# Mutating a nanobody against an Elysia thioredoxin domain-containing protein

Target, a thioredoxin domain-containing protein from Elysia (possibly one domain of it): MPGYVLAALAPWLKSLAALSTATLHRGWGENIEWHSFNDAMKKAASENKHIMVIIHVMTCPACISNKYWFSRSKAIAELSQHFVMVNAQPSEIPRVIKELAPDGHYVPRILFMTPNGRVLRGVGTGHPEYNYVYMDEHQLVRNMKNLATRGAR

Starting nanobody (VHH): QVQLVESGGGLVQPGGSLRLSCAASGFTISTYDMGWYRQAPGKQRELVARFLSSGSTDYADSVKGRFTISGDNAKNTVYLQMNSLKPEDTAVYYCNAMRTLDFLGGIEIDYWGQGTQVTVSS

Predicted starting complex, target first:
């Protein structure tokens, strides 16, 4: 009896510990490796990867809707391996945020950056005023696939 | 062009008072939720006071009874009256404007000022 109880506790305790150390996901997907903005900039440069930055506010209705389909997409989770993934609130982004607001200061915004930190302004939805708001995974997955196959510069 | 410009910060003794101003341009403050946030070195930015477009106000517990947020629609300006200042109130104070739009799933417009330093020391 003691051996079974100890073994059962150990596996689920490790699962809970792993879940608690992944607090940076903020509901955007537990299967994705999330980084702070500053750590992502260093990692992207060293690994020559594009960065995906999700700028959001936890209470924003469109952000909550985005979390719903984003976190449930297996395609996004698989494609995320080709990127350095970031989700951040506006206050967590350094003062150079102007490059991350190419068409305005709205949330959510999903932006892509080169490994050197250049924002890819042309990668969005094509909306004339809110180019970086996605309504579902279709166009986001397409944009991620295109960047994953182009290689980082 | 939207701008939020904070002013009125400075050095003050404990127990003193300051009045911060946030002048808005490019939008009308009455349709936005206006707020003051502060950030001390090495700490996260925290809410101080909000003036909702509904007319309601909200305050952090640490400033209740000492700070008052108010708006002047004619001047398109929001104020933070800070009384009974303490060394713990030392921070950069930021003005924020926020509005939820009723399309694209309810996106939020979120503007920030550059901040004004408040230092409370003897």
């Amino acid at each position: 009896m003691p051996g079974y109880v100890l073994a059962a506790l150990a596996p689920w305790l490790k699962s809970l510990a792993a879940l608690s150390t992944a607090t940076l996901h903020r509901g955007w997907g537990e299967n994705i490796e999330w980084h702070s903005f500053n750590d992502a900039m260093k990692k992207a440069a060293s690994e020559n990867k594009h960065i995906m930055v999700i700028i959001h506010v936890m209470t924003c209705p469109a952000c909550i809707s985005n979390k719903y389909w984003f976190s449930r997409s297996k395609a996004i989770a698989e494609l995320s391996q080709h990127f350095v993934m970031v989700n951040a609130q506006p206050s967590e982004i350094p003062r150079v945020i102007k490059e991350l607001a190419p068409d305005g200061h709205y949330v959510p915004r999903i932006l892509f950056m080169t490994p050197n930190g250049r924002v890819l302004r042309g990668v969005g939805t094509g909306h004339p005023e809110y180019n970086y708001v996605y309504m579902d995974e279709h166009q986001l997955v397409r944009n991620m696939k295109n960047l994953a196959t182009r290689g980082a510069r | 062009q939207v701008q939020l410009v904070e002013s009125g910060g400075g050095l003050v003794q404990p127990g003193g008072s300051l009045r911060l101003s946030c002048a808005a341009s490019g939008f009308t403050i009455s349709t936005y939720d206006m707020g003051w946030y502060r950030q001390a070195p090495g700490k996260q930015r925290e809410l101080v006071a909000r003036f909702l477009s509904s007319g309601s106000t909200d305050y952090a517990d640490s400033v209740k009874g000492r700070f008052t947020i108010s708006g002047d629609n004619a001047k398109n300006t929001v104020y933070l009256q800070m009384n009974s200042l303490k060394p713990e109130d030392t921070a950069v104070y930021y003005c924020n404007a926020m509005r939820t739009l009723d399309f694209l799933g309810g996106i939020e417009i979120d503007y920030w000022g550059q901040g004004t330093q408040v230092t409370v020391s003897s």

The site included a helical patch around target P61 and A62, a strand from H105 to R109, loop residues H127, Y130, V133 and M135, and the stretch from P90 to R95. The nanobody approached it mainly through CDR3. Numbering is sequential along each chain, not an antibody scheme, and all mutations were in the binder.

Every structure and outcome here came from comparing computed models, not from measurement.

## F103M, I107L and Y111M

The mutant carrying F to M at position 103, I to L at position 107 and Y to M at position 111 was predicted to outperform the starting design. The methionines kept their predecessors' partners, target Y130 and H105 respectively. Binder L107 still lay against target Y130 and V133 and also reached Y106.

Elsewhere, binder D110 gained target V57 and P90, while binder T100 lost target P61. Flexible hydrophobic side chains may have fitted better, but no single mutation could be credited. All three were carried forward.

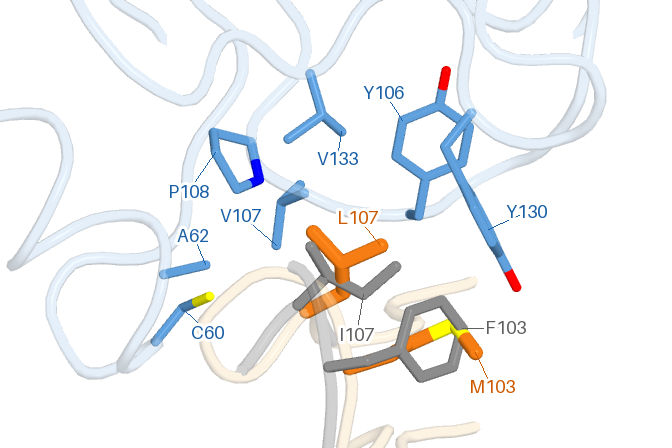
I107L and F103M near target Y106, Y130 and V133, with old side chains gray, new ones orange and target residues blue. Throughout, dashed lines are the polar contacts of just the one model drawn; the text counts only contacts that most of the models share.

## E108A, I109H and D110L

E to A at position 108, I to H at position 109 and D to L at position 110 together seemed very unfavorable to predicted binding. Binder E108 and D110 had hydrogen-bonded, backbone to backbone, with target V107 and H105, while I109 only grazed the strand. The mutant could not be placed reliably, so the cause remained unclear.

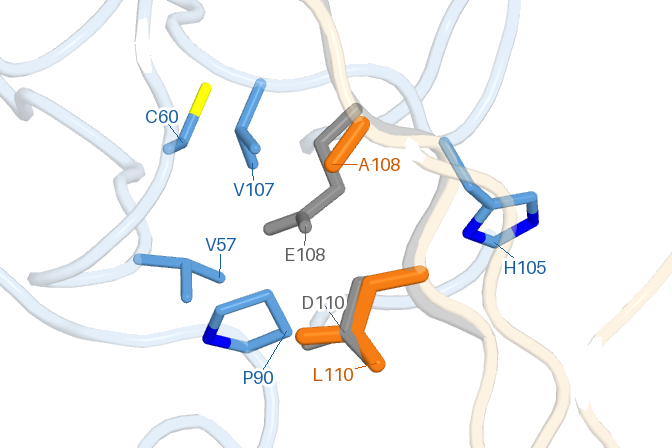
E108A and D110L laid onto the earlier pose, near target C60, P90, H105 and V107.

## G105L, G106A and L107F

With G to L at position 105, G to A at position 106 and L to F at position 107, predicted affinity fell sharply. Both glycines had formed backbone hydrogen bonds with target A62. No dependable pose emerged, though added bulk at such a close approach was a plausible problem.

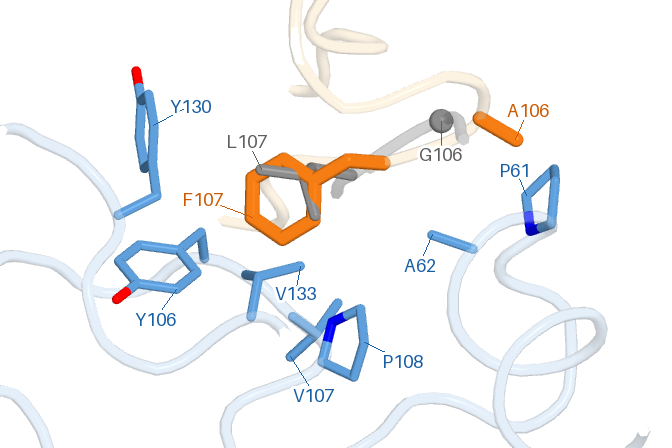
L107F and G106A near target P61, A62, Y106 and Y130.

## L104I

The mutant with L to I at position 104 underperformed the best design so far in modelled binding. Isoleucine kept leucine's contacts with target H127, Y130 and M135 and even added V133, so contacts did not explain the drop. Branching nearer the backbone may have suited this loop less well.

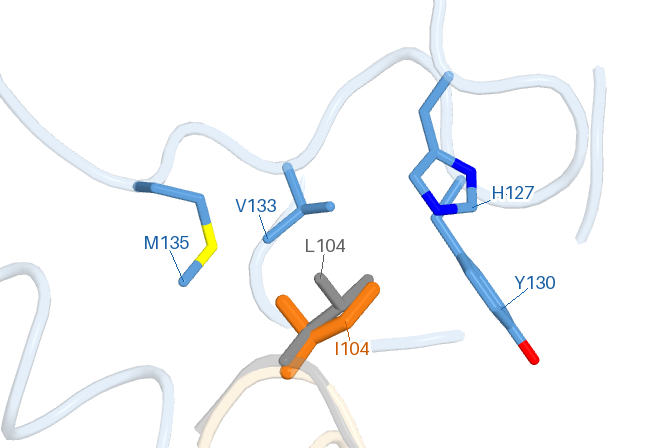
L104I among target H127, Y130, V133 and M135.

## G105A, L107I and D110Y

G to A at position 105, L to I at position 107 and D to Y at position 110 appeared jointly favorable to predicted binding. Binder A105 kept its backbone bond to target A62 and now packed against it too. Binder I107 traded target Y106 for A62, retaining Y130 and V133.

Binder Y110 preserved the backbone bond to target H105 and the contact with P90. It gave up V57, but lay against H105 and Y106 and hydrogen-bonded to R109, plausibly because tyrosine offers both a broad ring and a polar tip. Binder framework residues Q44 and R45 also engaged target P90 to E92. This set was kept, with individual contributions unresolved.

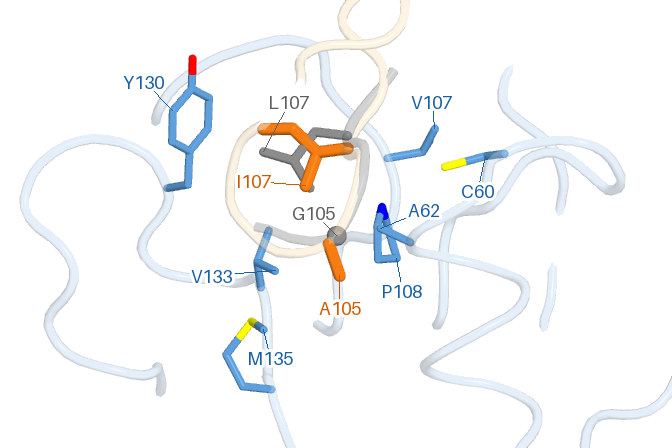
L107I and G105A near target A62, Y130, V133 and M135.

## M111Y

For M to Y at position 111, computed affinity fell relative to the best design so far. Neither side chain touched the target consistently here. However, binder Q44 lost target E92, and binder R45 lost its hydrogen bonds to the backbone of target P90 and I93. That suggested an indirect effect on how the framework sat.

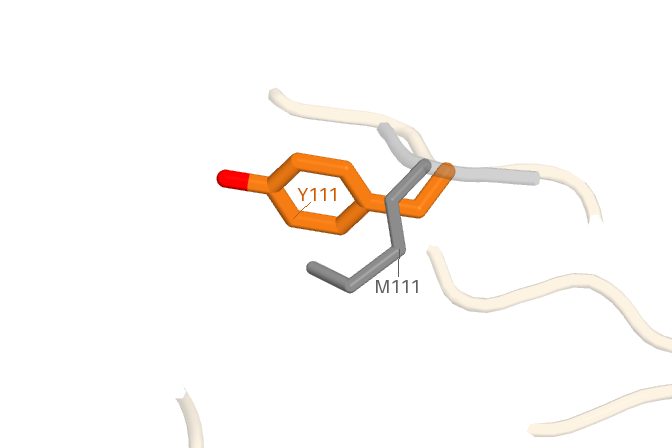
M111Y, with no target residue close enough to be drawn.

## L104W, I107T and Y110S

Carrying L to W at position 104, I to T at position 107 and Y to S at position 110, this mutant was predicted to bind far less well. Its placement was uncertain. Tryptophan may have crowded the patch around target Y130, while the small polar replacements probably offered less packing surface than binder I107 and Y110.

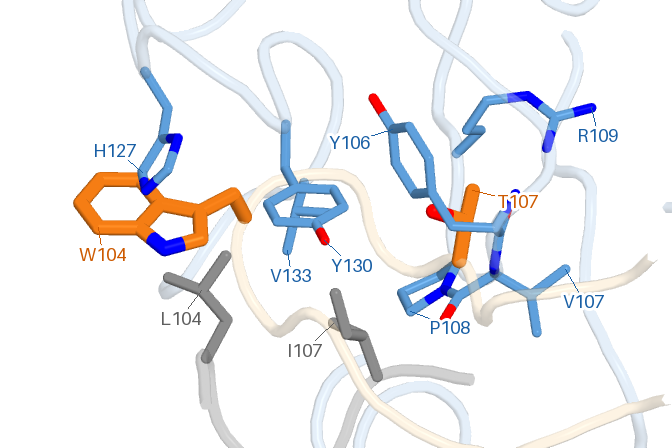
L104W and I107T laid onto the earlier pose, near target H127, Y130 and V133.

## L101F, A105V and Y110H

L to F at position 101, A to V at position 105 and Y to H at position 110 looked strongly unfavorable in the prediction. Binder L101 had only brushed target Y130. Valine might have crowded target A62, and histidine might have fallen short of target R109, but there was no trustworthy pose to check.

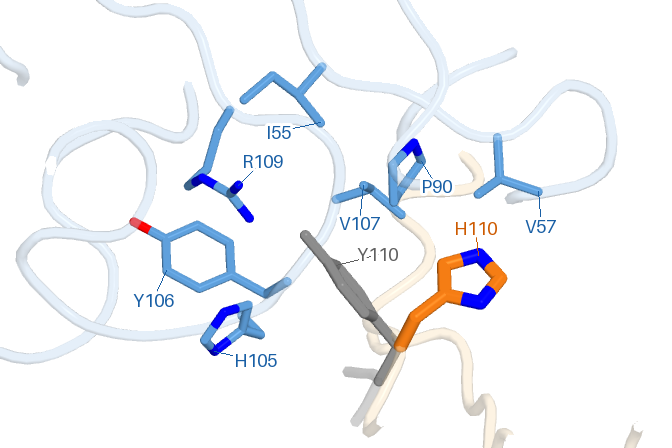
Y110H laid onto the earlier pose, near target P90, H105, Y106 and R109.

## L104G, A105P and I109L

With L to G at position 104, A to P at position 105 and I to L at position 109, expected affinity dropped steeply. Binder G104 lost all of leucine's steady contacts. Binder P105 touched target A62, S65 and M135, but the backbone bond to A62 vanished, consistent with proline lacking an amide hydrogen.

Binder L109 gained target Y106, and binder M103 reached target H127 and M135. These apparently could not offset the losses, which included framework contacts with target P90 to E92.

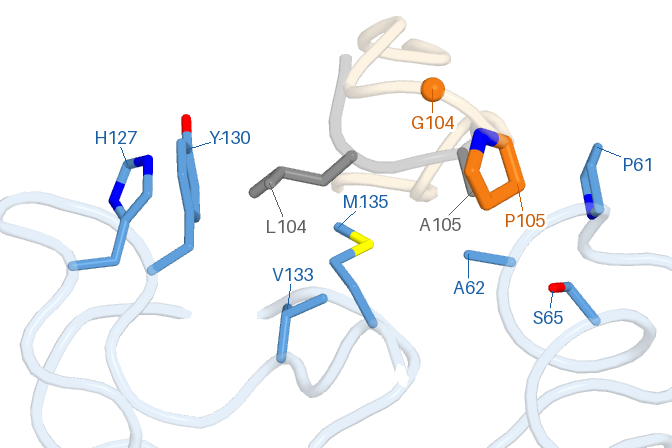
A105P and L104G near target A62, S65, H127 and M135.

## G106S, I107Y and Y110L

The mutant with G to S at position 106, I to Y at position 107 and Y to L at position 110 fell far behind the best design so far in predicted binding. It had no reliable pose. Leucine could not reproduce tyrosine's side-chain hydrogen bond to target R109, and the other mutations may have crowded target A62.

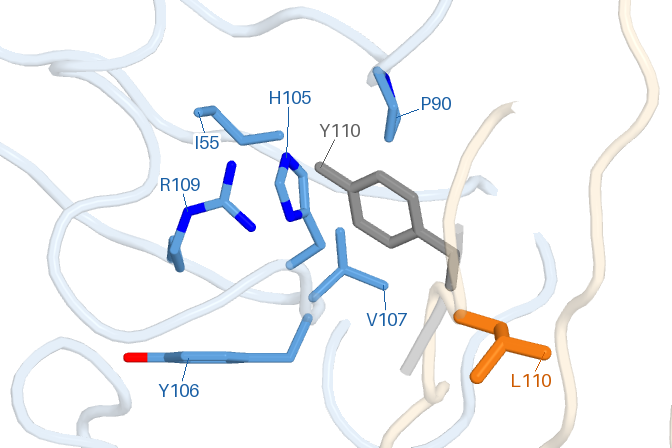
Y110L laid onto the earlier pose, near target P90, Y106 and R109.

## E108V

On its own, E to V at position 108 seemed favorable to modelled binding. Valine kept glutamate's backbone bond to target V107 and its contact with C60, while exchanging packing on P61 for packing on V107. Binder R45 also gained a backbone bond with target S91.

A compact, strand-favoring hydrophobic residue probably suited these nonpolar neighbors better than a carboxylate. This became the best design so far.

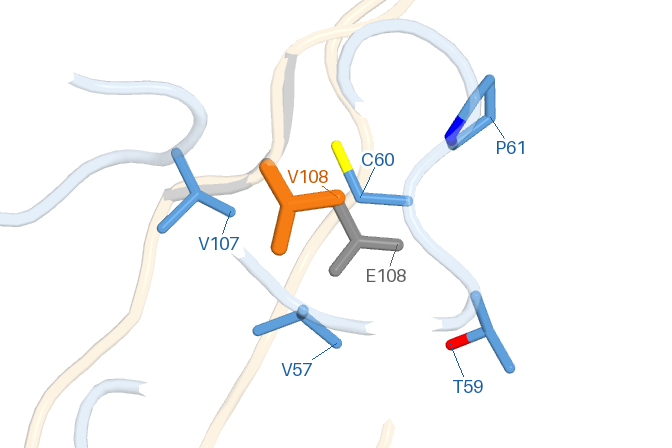
E108V near target C60, P61 and V107.

## L104M, I109W and Y110V

For L to M at position 104, I to W at position 109 and Y to V at position 110, predicted affinity fell a long way. The pose shifted, leaving binder M104 without steady contacts, while binder W109 rested on target H105.

Binder V110 retained target P90 and the backbone bond to H105, but lost the ring's packing on H105 and Y106 and the bond to R109. Framework contacts with target P90 to E92 were also lost, and new contacts elsewhere apparently did not compensate.

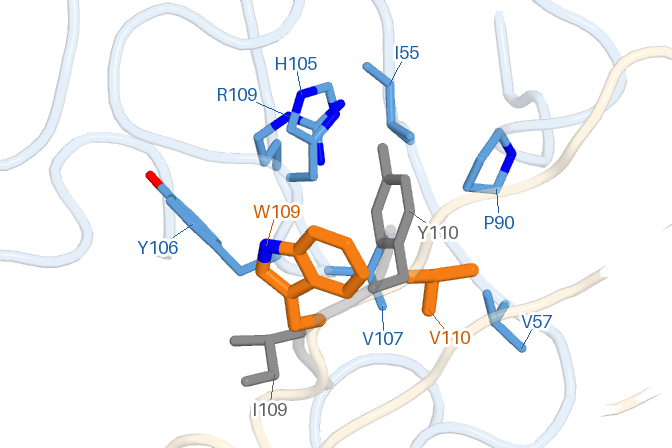
Y110V and I109W near target P90, H105, Y106 and R109.

## G106Y, I107D and V108W

This mutant, with G to Y at position 106, I to D at position 107 and V to W at position 108, was modelled as a much weaker binder. No convincing pose was found. It put large rings where small residues had made backbone bonds, and a charge where isoleucine had met target Y130 and V133. Either could have been costly.

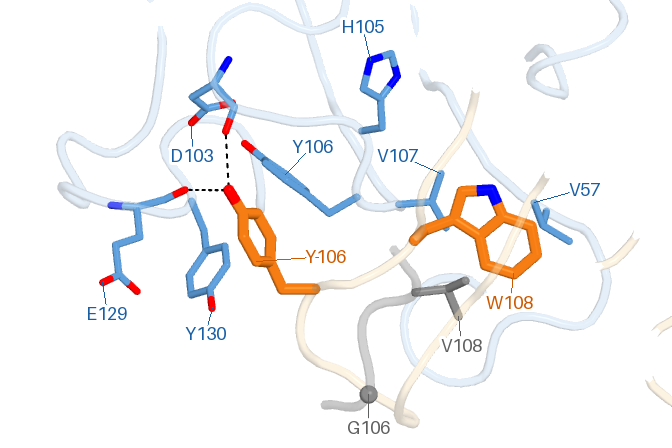
V108W and G106Y near target V57, Y106, V107 and Y130.

## L104V, G106Y and Y110P

L to V at position 104, G to Y at position 106 and Y to P at position 110 appeared highly unfavorable to computed binding. The mutant's position was unresolved. Proline could not donate a backbone hydrogen bond to target H105, though a shorter side chain at 104 or a bulkier one at 106 may also have mattered.

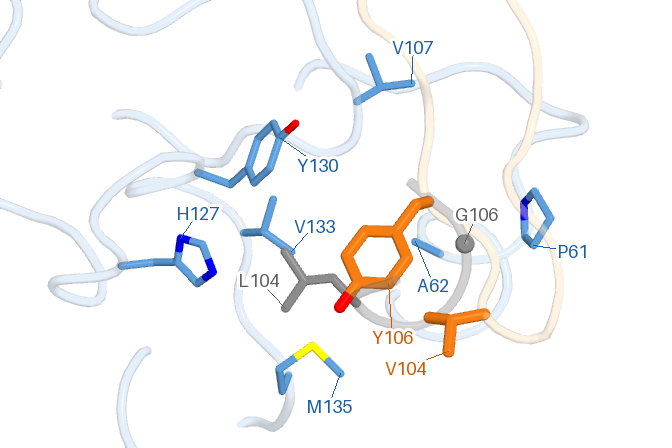
G106Y and L104V laid onto the earlier pose, near target A62, H127 and M135.

## L104Q, I107Y and V108I

With L to Q at position 104, I to Y at position 107 and V to I at position 108, predicted affinity fell markedly. Polar groups at 104 and 107 may have disrupted packing around target Y130. Without a credible pose, the modest enlargement at 108 could not be judged separately.

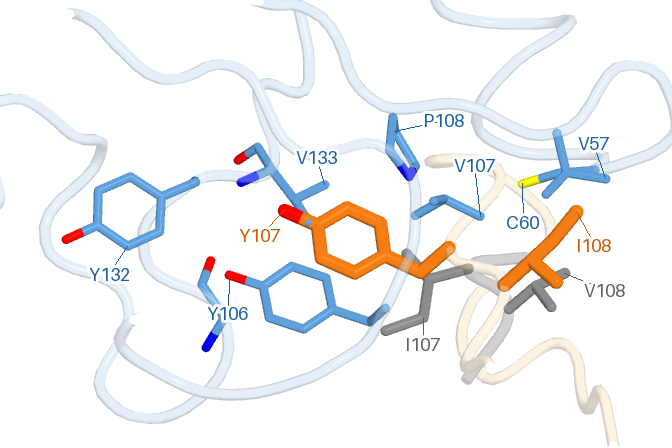
I107Y and V108I laid onto the earlier pose, near target C60, V107, Y130 and V133.

## The final design and what the predictions favored

The best design overall: QVQLVESGGGLVQPGGSLRLSCAASGFTISTYDMGWYRQAPGKQRELVARFLSSGSTDYADSVKGRFTISGDNAKNTVYLQMNSLKPEDTAVYYCNAMRTLDMLAGIVIYMWGQGTQVTVSS

It carried M103, A105, V108, Y110 and M111, with position 107 back at isoleucine. Its interface was modelled confidently, and it was predicted to bind far better than the start.

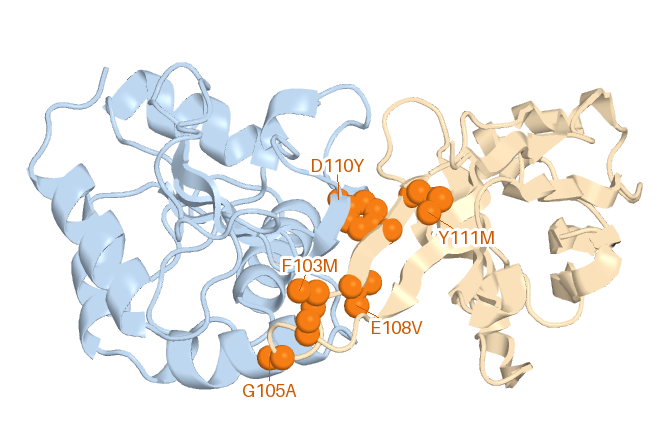
The final complex, with the target pale blue, the binder pale orange and side chains that differ from the start as orange spheres.

The predictions favored a CDR3 anchored by backbone hydrogen bonds, from binder 105 and 106 to target A62, from 108 to target V107, and from 110 to target H105. That went with small residues at 105 and 106, valine at 108, and a tyrosine at 110 that reached target R109.

Around target Y130, they favored nonpolar side chains: methionine at binder 103, leucine at 104, and isoleucine or leucine at 107. Binder framework residues Y37, Q44, R45 and W112 covered target P90 to E92, apparently helped indirectly by methionine at 111.

Single mutations argued against isoleucine at 104, glutamate at 108 and tyrosine at 111. The other cautions came only from combined mutations and were less certain: avoid replacing binder G106, putting bulk at 105, proline at 105 or 110, or aromatic or polar residues at 104 and 107.